The binder covers a mostly helical surface of a DAK2 domain-containing protein from Erysipelothrix, where acidic and polar side chains lie among leucines and aromatic rings.

Target sequence: MKLEQYELWIQEFNALIQDNEELLNHYDTMSGDGDHGTNIVQGSKAVLEMMERRPYSDHSQFMKQVGLTLLAKLEGACGPLYGAAFNTMALHTFDPSNVMFHTGYEAIAKRGQTPRDHPMLKVWQHFADSDVLEVAIPKKHKLEEQVITIANSADPGAFSSYLLFQAWLNVFGE

Starting binder, a 64-residue minibinder: KPPTTRAEYRAFLIDKAARVARSLALQLRNPRKLGGRPMTPEEADAVNYLRSLHAKLVRQIAAV

A model of the two together, with the target as the first chain:
Amino acid sequence: MKLEQYELWIQEFNALIQDNEELLNHYDTMSGDGDHGTNIVQGSKAVLEMMERRPYSDHSQFMKQVGLTLLAKLEGACGPLYGAAFNTMALHTFDPSNVMFHTGYEAIAKRGQTPRDHPMLKVWQHFADSDVLEVAIPKKHKLEEQVITIANSADPGAFSSYLLFQAWLNVFGE
Amino acid sequence: KPPTTRAEYRAFLIDKAARVARSLALQLRNPRKLGGRPMTPEEADAVNYLRSLHAKLVRQIAAV
Repeated sequence: MKLEQYELWIQEFNALIQDNEELLNHYDTMSGDGDHGTNIVQGSKAVLEMMERRPYSDHSQFMKQVGLTLLAKLEGACGPLYGAAFNTMALHTFDPSNVMFHTGYEAIAKRGQTPRDHPMLKVWQHFADSDVLEVAIPKKHKLEEQVITIANSADPGAFSSYLLFQAWLNVFGE
Repeated sequence: KPPTTRAEYRAFLIDKAARVARSLALQLRNPRKLGGRPMTPEEADAVNYLRSLHAKLVRQIAAV
């Protein structure tokens, strides 16, 4: 069922964020106050707590609740960006995934007034421009390699976005 | 929730060391066997940071 796969996606994202908290903080010391990993771990735990209450009945409502939770609980600059992305994507969960991710890309660009060449938006664009579920397995691995190279740009928003999309590939790409 | 006992603190460090090890494994494995290409400076920095942090955590665990 689509809802269960979306829940697994966000659970996998939380696991990847927890594992990479220190690297996220490391990247943030180069451009911020060094707590991006700590903030996004706290935000993703708030999402897991929301999921325990199950205030949703389909994957569109689920995405909306994720967006609202991240907006409220993810401190720092990325909270509003992820909140806007998920809230907008929630309106497009019946579209092809690349179309949905493109709406998230546009929401981040608009909300943060983020330049299109910013590393975070490059990660989102890369996945929005591909139909990863329809590519052959070798092309999927090449897409993953290309995205992690962009994500290791010492920008914590780019790396956390990579983890979000890696979680998607782990759940939907197999 | 911060640890409040020595045993909780040790368990916290062990868990953190395991997470750092998995983060390092992510940087070193497929699809990023790097195709035989050299690491970028950013990739090398990430690997070096995580190795150094893991070694520090191992020493801290031993000191508890």

All structures and binding outcomes here come from computation, and none has been measured. Each design makes a swap in the incumbent, the best binder so far, and is compared with it.

Leu50, in the binder's second helix, rests against the target's Leu23. What does L50N do?

Prediction: The design ranks far worse. Asn50 only grazes Leu23 and the binder shifts, losing the packing of its Ser23 against target Asn20 and the hydrogen bond from its Gln27 to target Asn152. A polar amide is probably a poor partner for the target's leucine.

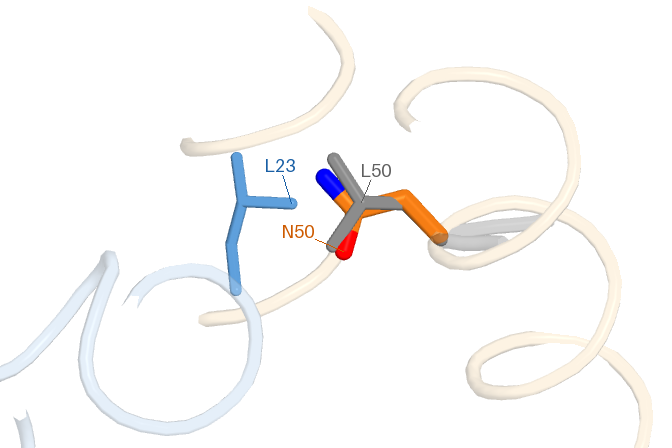
L50N beside target Leu23, with the old side chain gray, the new one orange and the target blue. Each close-up shows one of several predicted models, with close polar atoms joined by dashes; only those that persist from model to model count as bonds in the text.

Arg19, in the binder's first helix, lies against the target's Asp19. How does R19Y fare?

Prediction: The swap is strongly disfavored, and the calculation finds no reliable placement for the binder. Tyrosine gives up a positive charge beside an acidic stretch of the target, which may be the cause.

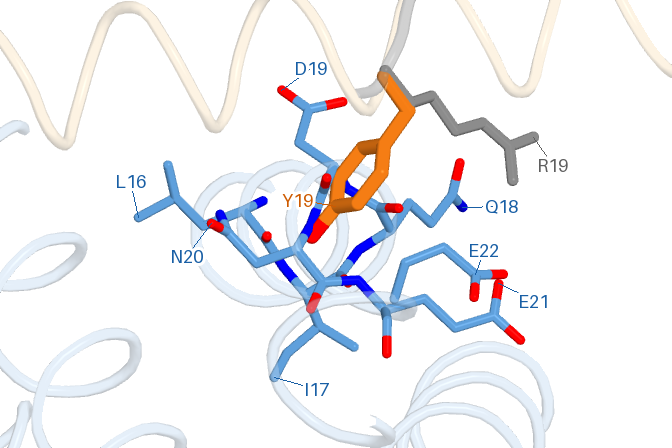
R19Y overlaid on the earlier pose, near target Gln18, Asp19, Glu21 and Glu22.

One turn along, the binder's Arg22 meets target Asp19 through packing and a salt bridge. What follows from R22M?

Prediction: The effect is strongly negative, leaving the binding arrangement uncertain. Methionine is long and flexible but cannot pair with a carboxylate, so the charge seems to be what matters.

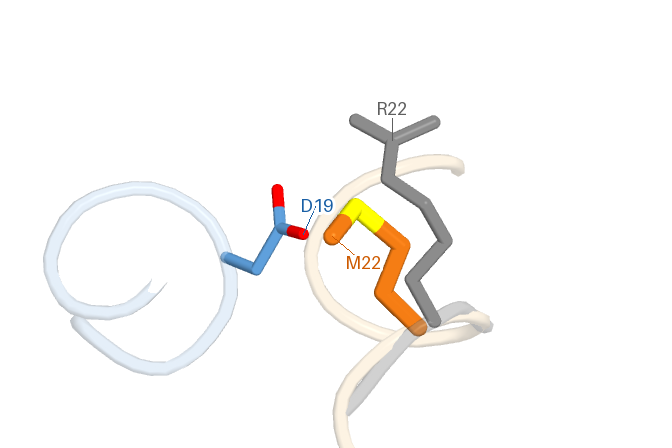
R22M overlaid on the earlier pose, with target Asp19.

What if the binder's Leu50, the neighbor of target Leu23, becomes aromatic through L50F?

Prediction: This design ranks far worse, and no trustworthy complex emerges. Phenylalanine is hydrophobic too, so its larger, flatter shape is the likely problem. Together with L50N, this suggests that both the size and the nonpolar character of leucine count.

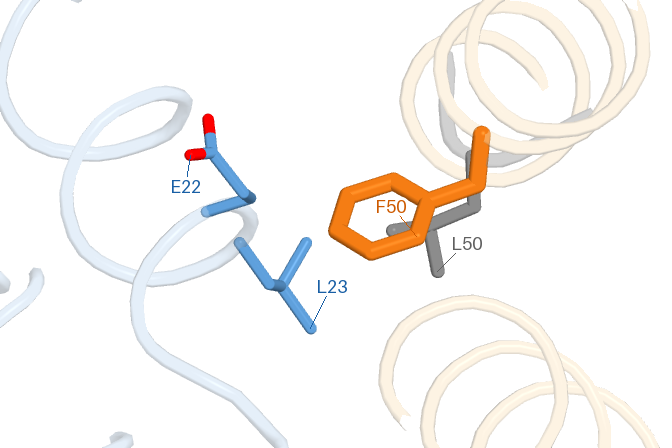
L50F with target Glu22 and Leu23.

Tyr49, in the binder's second helix, sits against target Glu22, Leu23 and His26. What is the effect of removing its hydroxyl with Y49F?

Prediction: The swap is advantageous, and this design becomes the incumbent. Phe49 keeps the same neighbors, although the binder's Arg37 loses its hydrogen bond to target Thr149. The ring apparently does the work, and the hydroxyl may have been costly to bury, but no new contact at this position explains the gain.

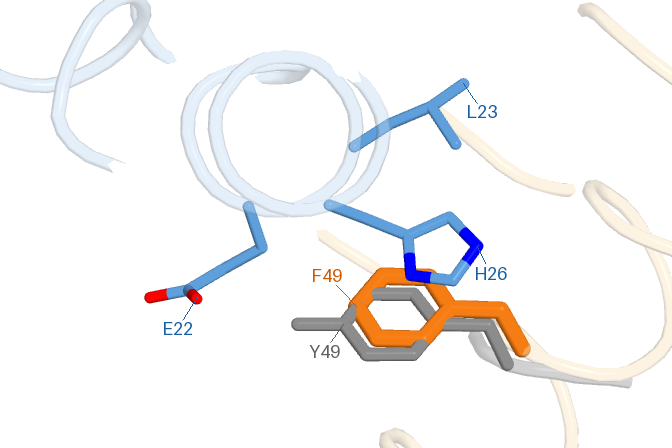
Y49F among target Glu22, Leu23 and His26.

The binder's Val47, also in the second helix, has no lasting contact with the target. Does V47L make a difference?

Prediction: The ranking hardly moves, and the incumbent stays. Leu47 does not engage the target either, so the extra carbon presumably has little to offer the interface.

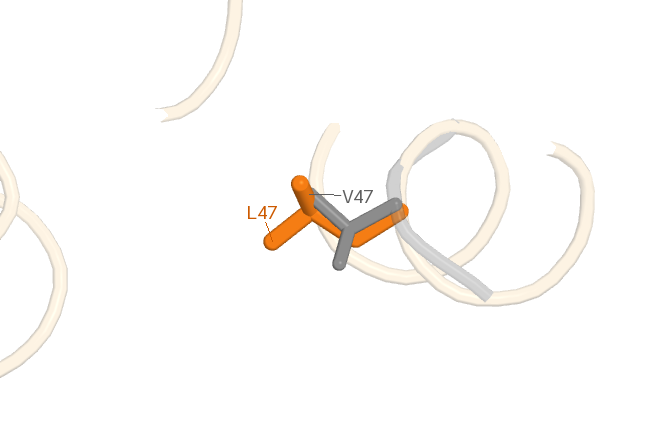
V47L, with no target residue near enough to draw.

Lys33, late in the binder's first helix, makes no consistent target contact. What comes of K33R?

Prediction: It is tolerated, without displacing the incumbent. Arg33 touches and hydrogen-bonds to target His141 and forms a salt bridge with target Glu144. These contacts bring no evident gain, perhaps because exposed polar groups are served about as well by water.

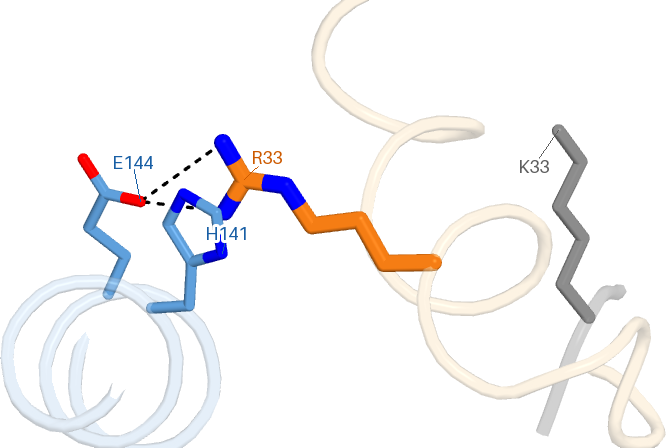
K33R near target His141 and Glu144, with the old binder overlaid on the new pose.

Asp15, in the binder's first helix, does not steadily touch the target. How does the longer acid of D15E compare?

Prediction: The two designs rank about equally, so the swap is left behind. Glu15 keeps the charge and likewise finds no regular partner on the target.

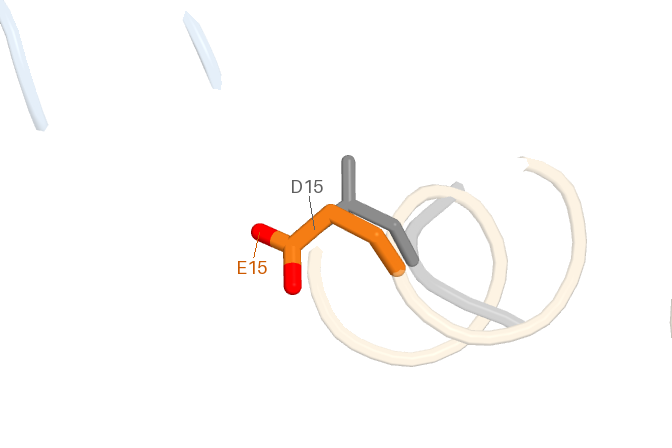
D15E, with no target residue in drawing range.

In the incumbent, the binder's Arg19 lies along target Gln18 and Asp19, hydrogen-bonds to the Gln18 backbone and forms a salt bridge with Glu21. What happens with R19N?

Prediction: The calculation disfavors it. Asn19 retains only the contact with Asp19. Farther along the binder, Leu26 leaves target Tyr162 and Arg29 loses its hydrogen bond to target Gln166. Both asparagine and tyrosine lack arginine's charge and flexible reach, which probably suit this acidic patch.

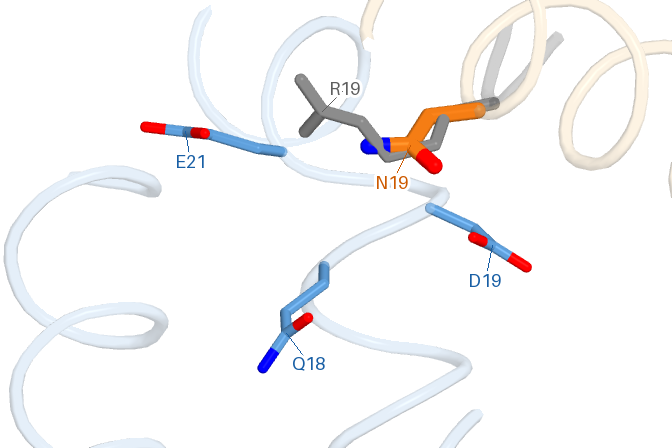
R19N with target Gln18, Asp19 and Glu21.

The binder's Ser23, in the first helix, nestles against target Asn20 and hydrogen-bonds to it. How is S23H received?

Prediction: The swap is severely damaging, and the binder can no longer be positioned with confidence. Histidine can form hydrogen bonds, but its ring is probably too bulky for so close an approach.

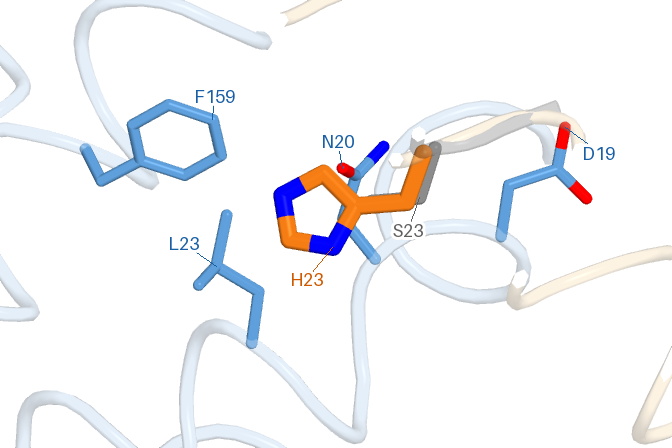
S23H overlaid on the earlier pose, among target Asp19, Asn20, Leu23 and Phe159.

Lys16, in the binder's first helix, forms a salt bridge with target Glu22. Where does K16I rank?

Prediction: It ranks far below the incumbent, with no dependable model of the complex. Isoleucine puts a branched hydrocarbon where a positive charge met the glutamate, and losing that pairing is the likely cost.

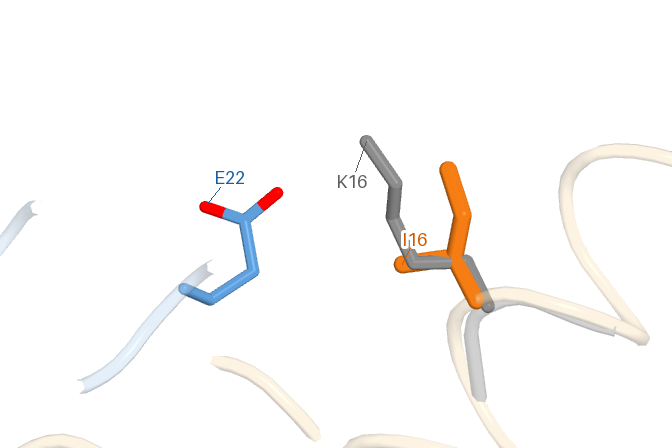
K16I overlaid on the earlier pose, with target Glu22.

The binder's Leu26, in the first helix, leans on target Tyr162. What does L26T bring?

Prediction: The effect is negative. Thr26 has no steady hold on the target, and the binder's Arg29 loses its bond to target Gln166, though its Gln27 now meets target Leu23. Threonine may be too short and polar for this spot, and it also suits a helix less well than leucine.

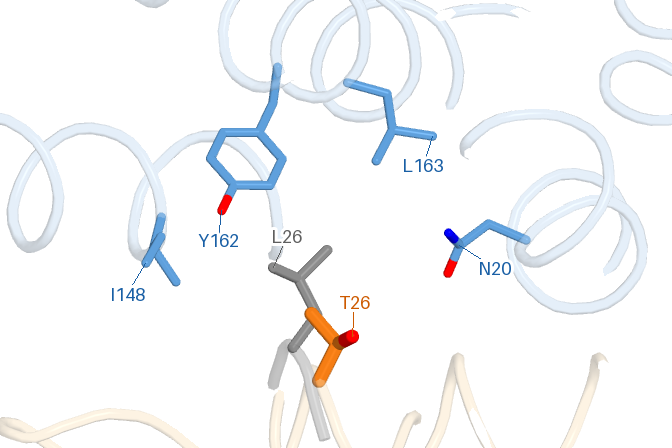
L26T near target Asn20, Ile148, Tyr162 and Leu163.

Pro31, toward the end of the binder's first helix, has no regular target contact. What results from P31L?

Prediction: The swap is favored and joins Y49F in a new incumbent. Leu31 only brushes target Asn152, but its surroundings rearrange. The binder's Gln27 settles against target Leu23, its Asn30 hydrogen-bonds to target Tyr162, and its Lys33 meets target Ile148. Meanwhile, the binder's Leu26 loosens from Tyr162, and its Gln27 and Arg29 lose their bonds to target Asn152 and Gln166. Proline lacks a backbone amide hydrogen and constrains the chain, so replacing it may let this end of the helix fit better.

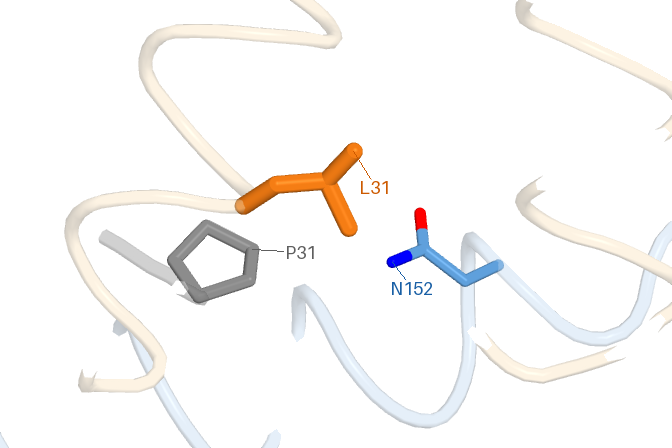
P31L beside target Asn152.

The binder's Leu26 now only skims target Asn20, Tyr162 and Leu163. What about L26F?

Prediction: It is tolerated, and the incumbent stands. Phe26 presses against target Leu16, Phe159, Tyr162, Leu163 and Gln166, while the binder's Lys33 gains packing with target Glu144. Given the threonine result, this site seems to want a sizable hydrophobic group, though the contacts do not explain why fuller packing earns nothing more.

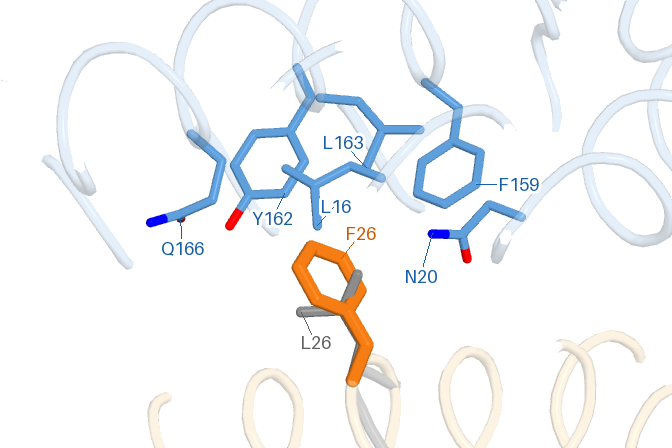
L26F among target Leu16, Asn20, Phe159, Tyr162, Leu163 and Gln166.

Glu42, in the binder's second helix, touches Ala154 in a target loop. What does reversing its charge with E42R do?

Prediction: The effect is roughly neutral, and the swap is not kept. Arg42 lightly contacts target Met30, Asn152, Ser153 and Ala154, while the binder's Lys33 loses its salt bridge with target Glu144. These neighbors of Arg42 are uncharged, which may be why either charge will do.

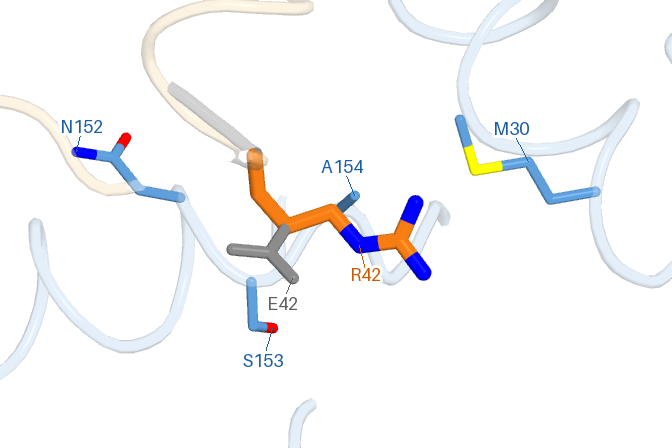
E42R with target Met30, Asn152, Ser153 and Ala154.

Arg37, in the loop between the binder's helices, makes only glancing contact with target Thr149. How does R37K turn out?

Prediction: It ranks level with the incumbent, which is retained. Lys37 keeps the charge but has no persistent target contact, suggesting that the touch on Thr149 contributes little.

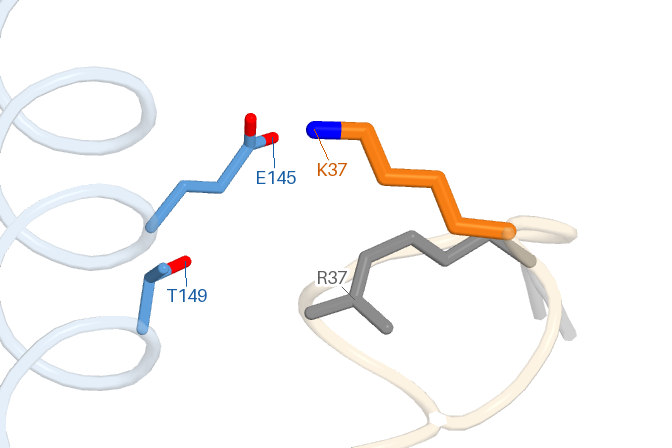
R37K near target Glu145 and Thr149.

The binder's Ser23 still sits against target Asn20 and hydrogen-bonds to it. What if S23G removes the side chain?

Prediction: The calculation shows no clear preference, and serine stays. Gly23 just grazes target Asp19 and Asn20, without the hydrogen bond. Set beside the histidine result, this implies that smallness matters more here than the hydroxyl.

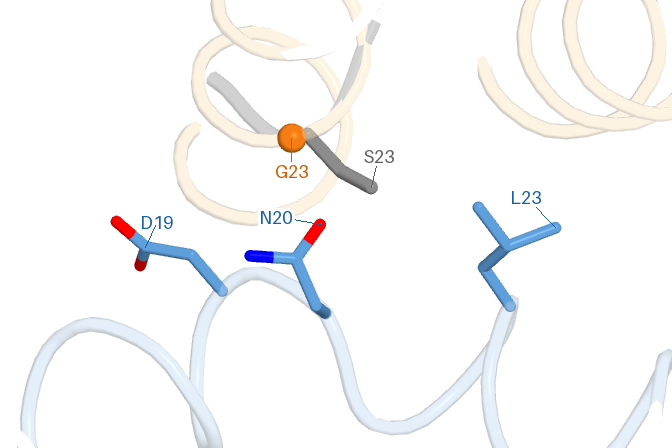
S23G with target Asp19, Asn20 and Leu23.

With Leu31 in place, the binder's Lys33 forms a salt bridge with target Glu144 and lies against Ile148. What does K33R do in this setting?

Prediction: The swap is tolerated but not carried forward. Arg33 preserves the salt bridge and gives up the Ile148 contact. The two basic side chains appear interchangeable at this position.

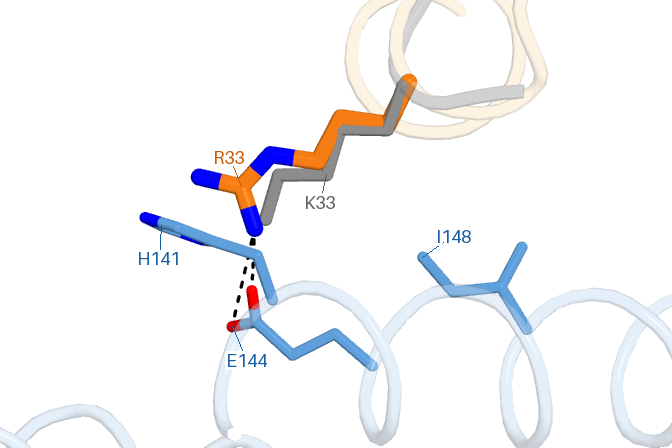
K33R with target His141, Glu144 and Ile148.

The best design overall is P31L/Y49F, which ranks far better than the starting binder and has a confidently modelled interface.

Final sequence: KPPTTRAEYRAFLIDKAARVARSLALQLRNLRKLGGRPMTPEEADAVNFLRSLHAKLVRQIAAV

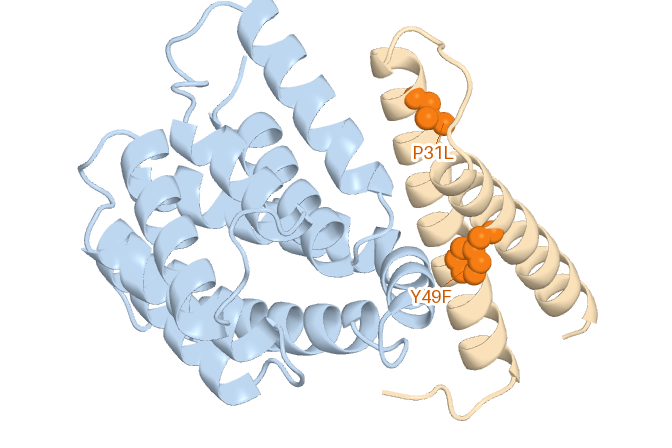
The final complex, with the target pale blue, the binder pale orange and the P31L/Y49F side chains as orange spheres.

For this target, the predictions favor a first helix that presents positive charges to the acidic stretch: binder Lys16 to target Glu22, Arg19 to target Glu21 and the Gln18 backbone, and Arg22 to target Asp19. Every uncharged replacement tried at these positions is disfavored. Binder position 23, close against target Asn20, does best with a small residue such as serine or glycine. Position 26 accepts leucine or phenylalanine, and position 31 prefers leucine to proline, probably for the sake of the backbone.

On the second helix, the predictions favor nonpolar cover around target Leu23, with phenylalanine at binder position 49 and leucine at 50. The binder's Ala46 and Leu53 extend that cover, while its Glu43 and Asp45 hydrogen-bond to target Asn152 and His26, though these residues remain untested. Binder positions 15, 33, 37, 42 and 47 are indifferent to the swaps tried, and added contacts alone do not ensure a better ranking. The calculations argue against neutralizing binder positions 16, 19 or 22, crowding 23, shrinking 26 to threonine, or making 50 polar or aromatic.